# Shaping a minibinder for a GTP-dependent dephospho-CoA kinase

The target is a GTP-dependent dephospho-CoA kinase from the TACK group, possibly just one domain of it: MELRVKALRIGDDLRRELSKPWGLLLTNEDIEAGRLREVVGELEPREVVTVGDVTTWVFIKEGVKPRVALVDMKTLRGPCQLDIEKSIPRIAEVFNPPGHIVAGVTRVIEEALRRGGLIVVRGEEDLLVIPAILASPEGAVIAYGQPNVGIVLIRVDKDKKEKARELLSLMQEVEVEVDVDTVPN

The starting binder is a 90-residue miniprotein: EITMSDLFELDKNINNVPKKDLEEEDEDVDEEDLEELDDEGKKRLKAAIKFFKKYPNPQSKIKLLAVLKRGSPDQAKKLKKVLKKYLEKQ

Modelled complex:
Amino acid sequence: MELRVKALRIGDDLRRELSKPWGLLLTNEDIEAGRLREVVGELEPREVVTVGDVTTWVFIKEGVKPRVALVDMKTLRGPCQLDIEKSIPRIAEVFNPPGHIVAGVTRVIEEALRRGGLIVVRGEEDLLVIPAILASPEGAVIAYGQPNVGIVLIRVDKDKKEKARELLSLMQEVEVEVDVDTVPN
Amino acid sequence: EITMSDLFELDKNINNVPKKDLEEEDEDVDEEDLEELDDEGKKRLKAAIKFFKKYPNPQSKIKLLAVLKRGSPDQAKKLKKVLKKYLEKQ
């Protein structure tokens, strides 16, 4: 059975813009030196939101528990996944195919922030940094991985929210088909 | 109270909806389609609609249709078709 849902699809030009760091870069060297908790603390986060399996696991391992985490549970091996699930209970699931932001994700993150918890992403979570910025209050810190480099920390403010809205406006409005019979229960 | 966690675990919770919450009718449900469902299917449909009204989100539409797989294959298929038709009006 097929369900059509609205989504935003990223184009190649925008993908290149998104490859640039949006905030403070915490390098792999900084993380290996044990600086994550200090650097995050200096940002005085109102709340912490992590995007990505590795980023979430690193935060938990370093003693910085996110209020909300978005993970696809595909990148890490079982013991690391268990560490995430023990620390942050699953409270929601979103469908989000690669290269898209499917409708309703921002609202799911907003609801998740009220209780704290793990959002399981069926698909890819990397673009969901954008709705995470929009869903989070000013003063929240959004953390996402930058491959082979480290973790980027975004302190949410009015400028970050405005840029997030601008980026969404540049994405192509599409409909995606979801085969609901293949979605796990 | 219905929460986001309840939606994530919907299949486990759908039969625990209070009876009084299941007695409300919804104008967007086609009576011809409703008549194709057995009593269990009608109960599950009403519970799914109750959950959707609490969380009227496109992501909820996907999850609700994904979890309603139980029953005979014929009744599960009919339930999904009726629910999909309802959700497309929302």

The site on the target spans strand residues L3, V5, E93, F95 and V178, helix residues V108 and E111, and loop residues M1, A103, G104 and D181. The binder meets it mainly with helix 6, flanked by helices 1 and 7.

All structures and binding changes here are computed, and none is confirmed by measurement. Each design makes changes to the baseline, the best binder so far.

## Helix 6 and its flanks

What happens to affinity when the binder takes K to Y at positions 61 and 80? Predicted affinity falls sharply, and no reliable pose emerges. Binder K61 only grazes target L3, but K80 rests on target M1 and forms a salt bridge with D181. Tyrosine cannot supply that charge, which may explain part of the fall.

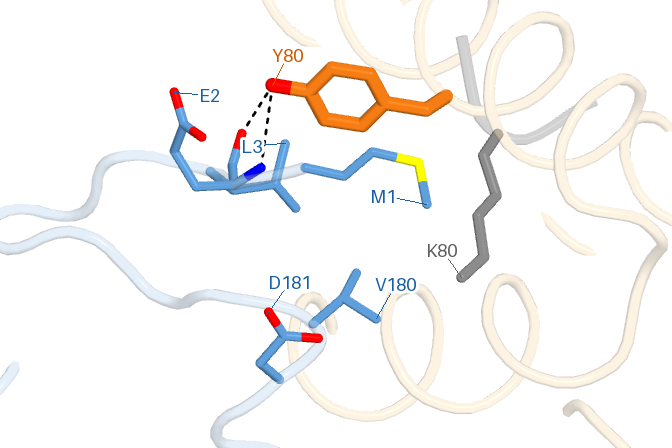
K to Y at position 80 near target M1 and D181, with the old side chain gray, the new one orange and target residues blue. Here and below, any dashes link polar atoms that lie close in one sampled model; the discussion ignores those that don't recur across predictions.

Suppose someone swaps in N to D at positions 16 and 57, and K to Y at position 69. Would that be an upgrade? No, a large predicted downgrade, with the pose uncertain. Binder N16 has no lasting contact, while N57 hydrogen-bonds to the backbone of target G104, and K69 to that of D181 and V183. Disturbing either loop contact could be costly.

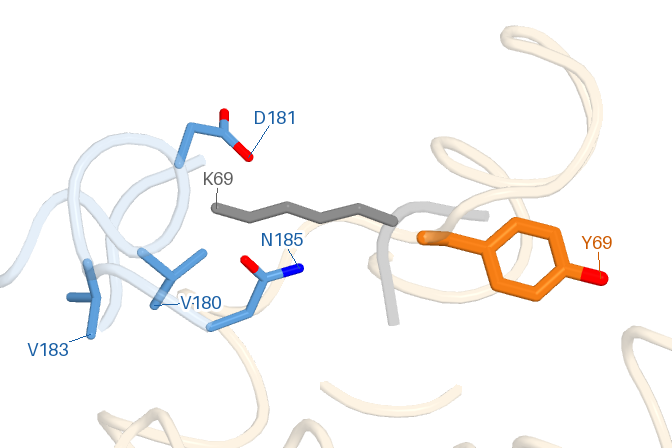
K to Y at position 69, overlaid on the earlier pose near target D181 and V183.

Does I to L at position 62 make this binder stickier? Yes, it is modelled as stickier and becomes the baseline. Isoleucine lies against target V5, F95 and V178. Leucine keeps these and adds L3 and V180, although nearby binder residues lose some contacts. Branching farther from the backbone, it seems to fill this hydrophobic patch better.

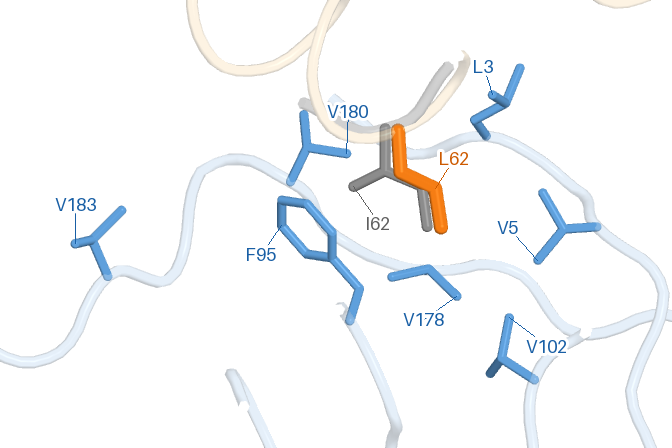
I to L at position 62 among target L3, V5, F95, V178 and V180.

Would dropping the design with Q to M at position 59 and K to M at position 84 mean missing a better binder? No, predicted binding declines steeply, and the pose is unresolved. Binder Q59 hydrogen-bonds to the backbone of target F95 and A103, and K84 to that of E2. Methionine probably cannot replace such polar side chains.

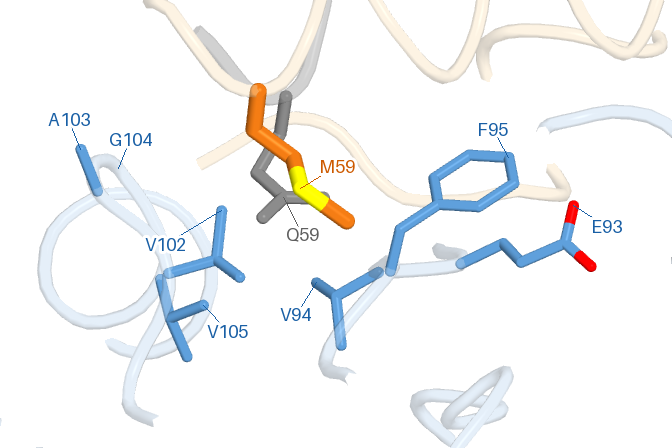
Q to M at position 59, overlaid on the earlier pose near target F95 and A103.

How does affinity respond to P to D at position 58? Computed affinity plunges, leaving no dependable pose. Proline touches target A103 and may steady the start of helix 6, but that contact alone does not explain the result.

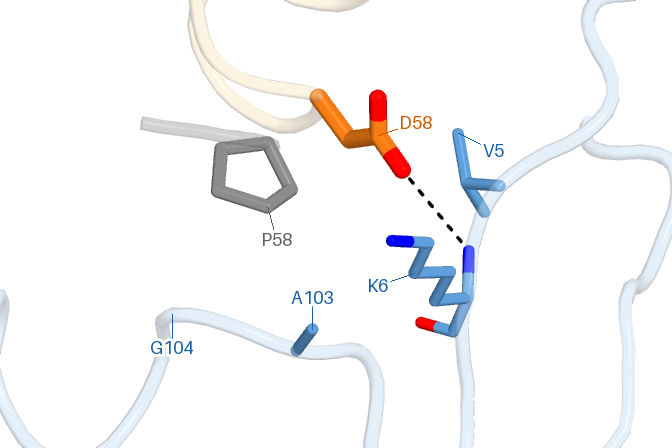
P to D at position 58 near target V5, K6 and A103.

## An outlying loop and the face of helix 6

Would D to V at position 26 be an upgrade? No, more of a wash in the prediction, so the baseline stays. Neither residue keeps contact with the target from this loop, and small gains along binder helix 1 bring no clear benefit.

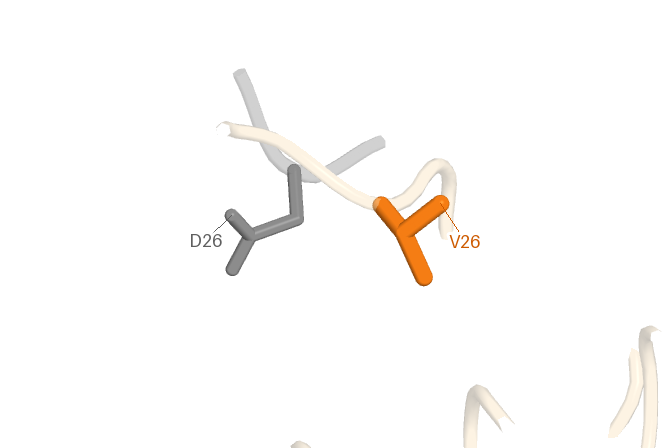
D to V at position 26, with the old binder overlaid on the new pose and no target residue close enough to draw.

Is the binder stickier with K to M at position 63? No, it is predicted to be much less sticky. Lysine's salt bridge with target E93 disappears, and methionine meets V108 in a shifted pose. Binder F51 moves against the target helix, while S5 and N57 lose hydrogen bonds.

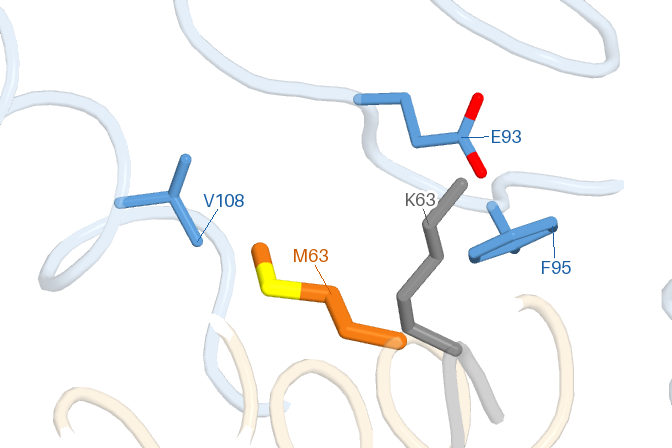
K to M at position 63 near target E93, F95 and V108.

Would skipping the combination of P to D at position 58, K to M at position 63 and K to R at position 80 mean missing a better binder? Yes, it is expected to bind better and becomes the baseline. Binder D58 keeps proline's contact with target A103, adds V5 and hydrogen-bonds to the K6 backbone. M63 gives up the salt bridge and only brushes E93 and F95, while R80 keeps lysine's contacts with M1 and D181. The first two changes each do badly alone, so their effects appear to depend on context, and no single change can take the credit.

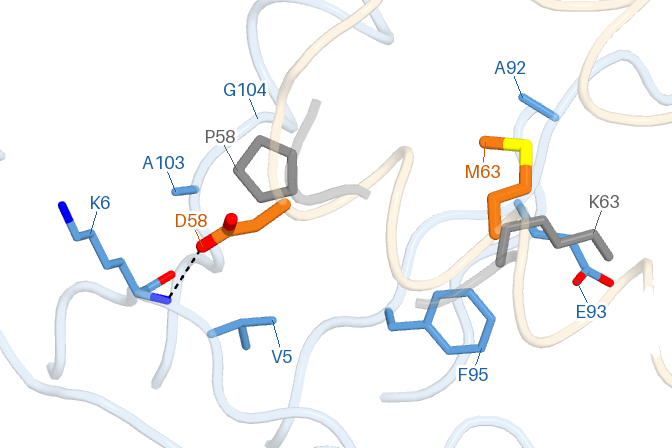
P to D at position 58 and K to M at position 63 near target K6, E93 and A103.

Where does affinity go with Q to L at position 59 and R to K at position 80? It falls far in the prediction, with no trustworthy pose. Lysine can pair with target D181, as it does in earlier baselines. The likelier cause is leucine, which cannot make glutamine's hydrogen bond to the target F95 backbone.

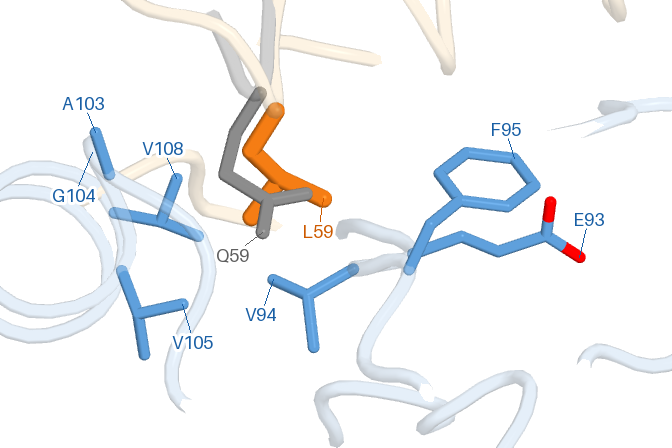
Q to L at position 59, overlaid on the earlier pose near target V94, F95 and V108.

## The hydrophobic patch and its rim

Suppose the binder gets Y to L at position 55 and L to F at position 62. Is that an upgrade? No, a severe computed downgrade, without a settled pose. Binder Y55 leans on target E111, and L62 sits in the hydrophobic patch. Phenylalanine may crowd that patch, though losing the ring at 55 could also matter.

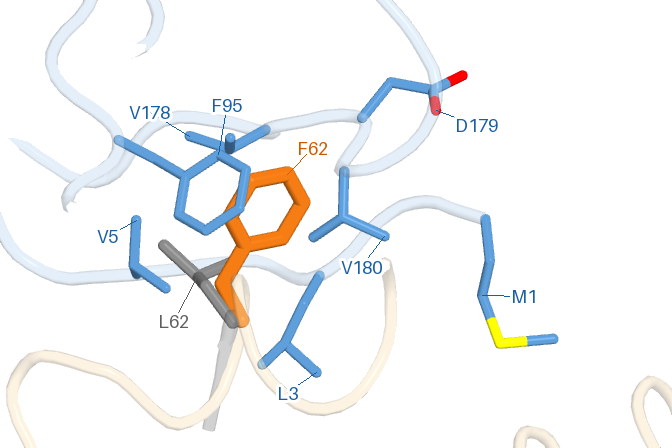
L to F at position 62, overlaid on the earlier pose near target L3, V5 and F95.

Does L to Y at position 62, with K to R at positions 81 and 84, make the binder stickier? No, it is modelled as far less sticky, in a different pose. Binder Y62 hydrogen-bonds to the target F95 backbone but loses L3 and V180. R81 loses lysine's faint touch on target M1, and R84 trades M1 and E2 for a salt bridge with D181. The new polar contacts apparently do not make up for the lost fit.

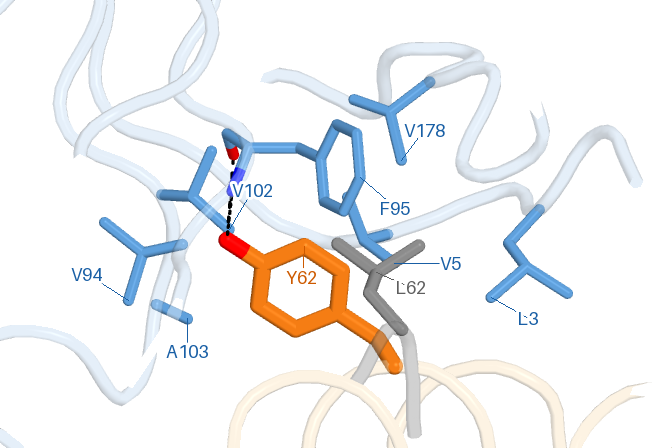
L to Y at position 62 near target V5, F95, V102 and V178.

Would leaving out the design with Y to F at position 55 and V to S at position 67 mean missing a better binder? Yes, predicted binding improves, and both changes join the baseline. Binder F55 keeps tyrosine's contact with target E111 and adds R107, perhaps lying along their nonpolar stems. Position 67 has no lasting target contact either way, but its share of the gain is untested.

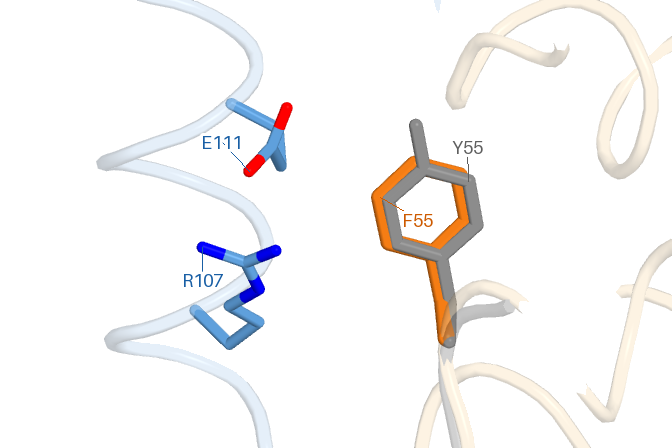
Y to F at position 55 beside target R107 and E111.

## Charged and polar contacts around the patch

What does R to T at position 80 do to affinity? Predicted affinity drops heavily. Threonine still touches target M1, but the salt bridge with D181 is gone, suggesting that this position needs a long, positive side chain.

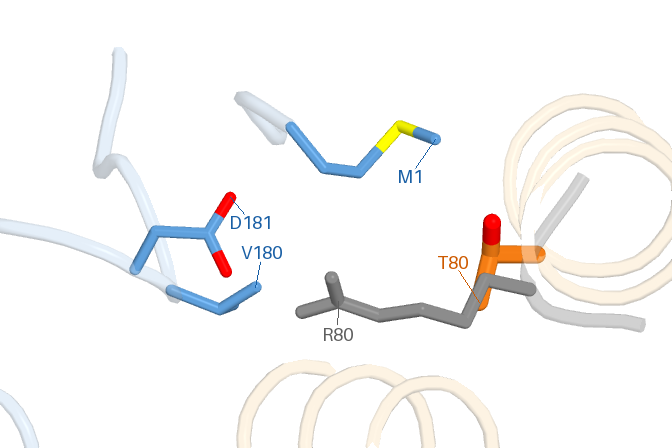
R to T at position 80 near target M1 and D181.

Would swapping in L to K at position 62 and A to R at position 66 be an upgrade? No, a major predicted downgrade, with no convincing pose. Binder L62 and A66 both lie against target F95 and V180, where long, charged replacements probably fit poorly.

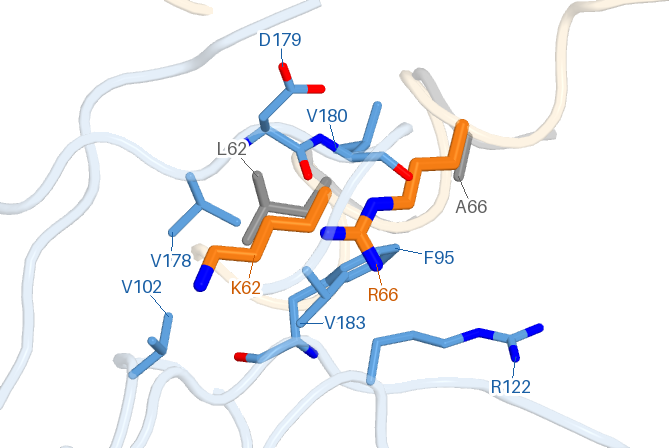
L to K at position 62 and A to R at position 66, overlaid on the earlier pose near target F95, V178 and V180.

Does Q to Y at position 59 make the binder stickier? No, it is expected to be much less sticky, and its placement is uncertain. Glutamine nestles among target V94, V102, G104, V105 and V108 while bonding to the F95 backbone. A rigid ring probably cannot match that geometry.

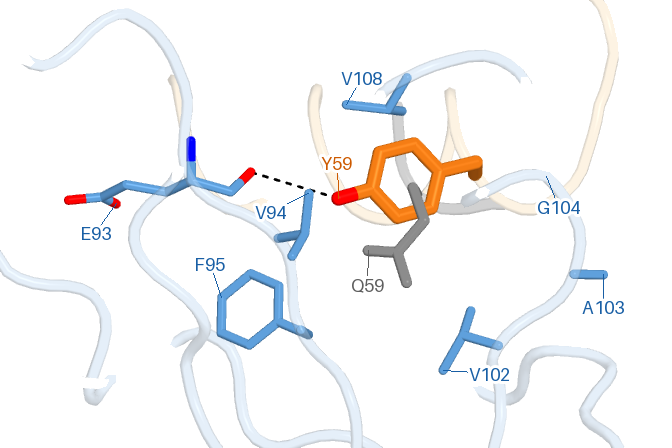
Q to Y at position 59 near target V94, F95, V102 and V108.

Would passing over M to R at position 4, together with D to R at position 58, mean missing a better binder? No, computed binding declines greatly, and no firm pose appears. Binder M4 rests on target V108 and E111, and D58 bonds to the K6 backbone. Arginine might be repelled by target R115 at the first position or K6 at the second.

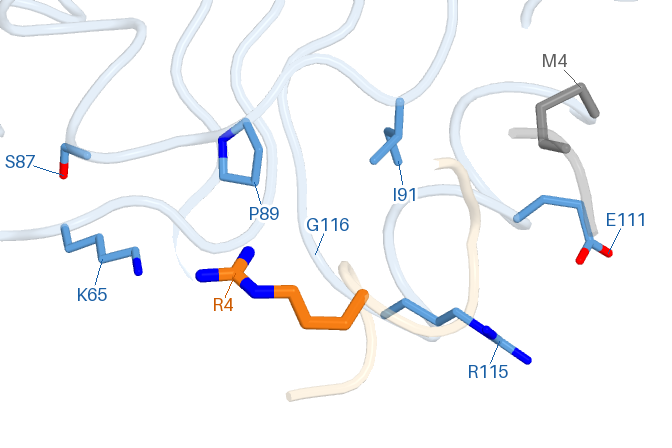
M to R at position 4, overlaid on the earlier pose near target I91, E111 and R115.

What happens to affinity with L to E at position 62? It collapses in the prediction, along with confidence in the pose. Leucine covers target L3, V5, F95, V178 and V180, where burying a carboxylate is probably costly.

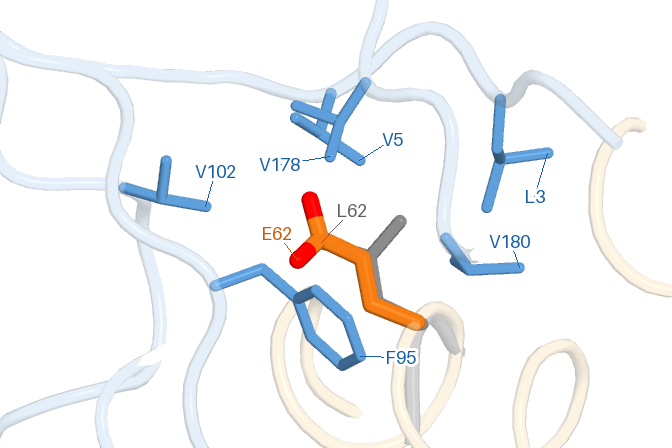
L to E at position 62, overlaid on the earlier pose among target L3, V5, F95 and V178.

Suppose someone swaps in N to H at position 57, Q to E at position 59 and R to F at position 80. Would that be an upgrade? No, a steep modelled downgrade, with the pose in doubt. Binder N57 touches target G104, Q59 bonds to the F95 backbone and R80 pairs with D181. Glutamate lacks glutamine's hydrogen-bond donor and phenylalanine has no charge, so several causes are plausible.

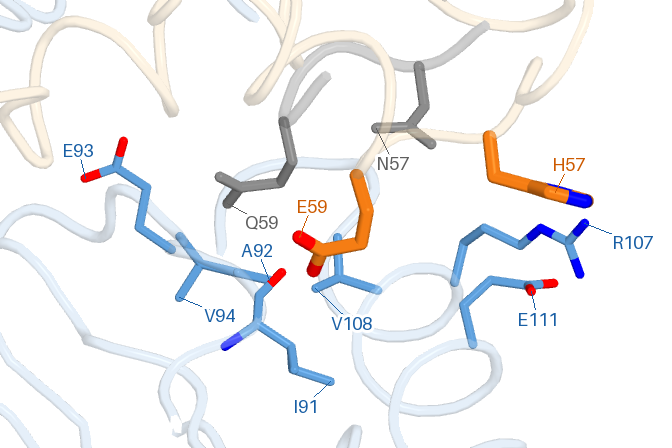
Q to E at position 59 and N to H at position 57, overlaid on the earlier pose near target E93, V94 and V108.

## The whole interface

The best design carries F55, D58, L62, M63, S67 and R80. It is predicted to bind far better than the start, with a confidently modelled interface: EITMSDLFELDKNINNVPKKDLEEEDEDVDEEDLEELDDEGKKRLKAAIKFFKKFPNDQSKLMLLASLKRGSPDQAKKLRKVLKKYLEKQ

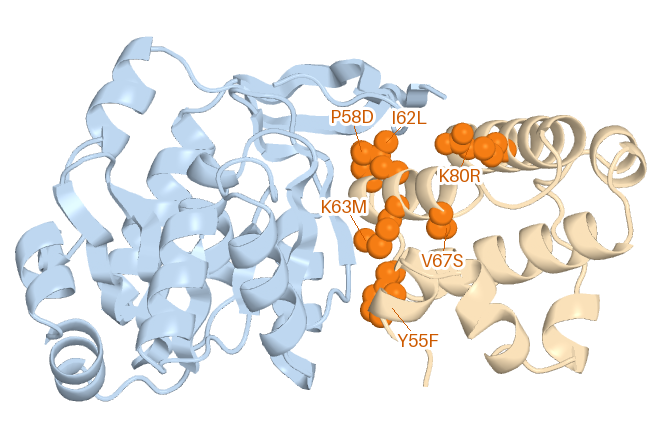
The final complex, with the target pale blue, the binder pale orange and the changed side chains as orange spheres.

What does this target want from a binder? The predictions favor leucine at binder position 62, filling the patch of target L3, V5, F95, V178 and V180, with L65 and a small A66 alongside. They favor glutamine at 59 for its close fit and backbone hydrogen bond, and arginine or lysine at 80 to pair with target D181.

Around the rim, the best design sets binder M4 and F55 against the target helix, K69 against D181, and K84 against M1 and E2. D58 and M63 are favored only in combination, alongside R80. The predictions argue against charge at 62, replacing Q59 and losing the positive charge at 80. Designs with rings at 62 also fare poorly, though those rings always come with other changes.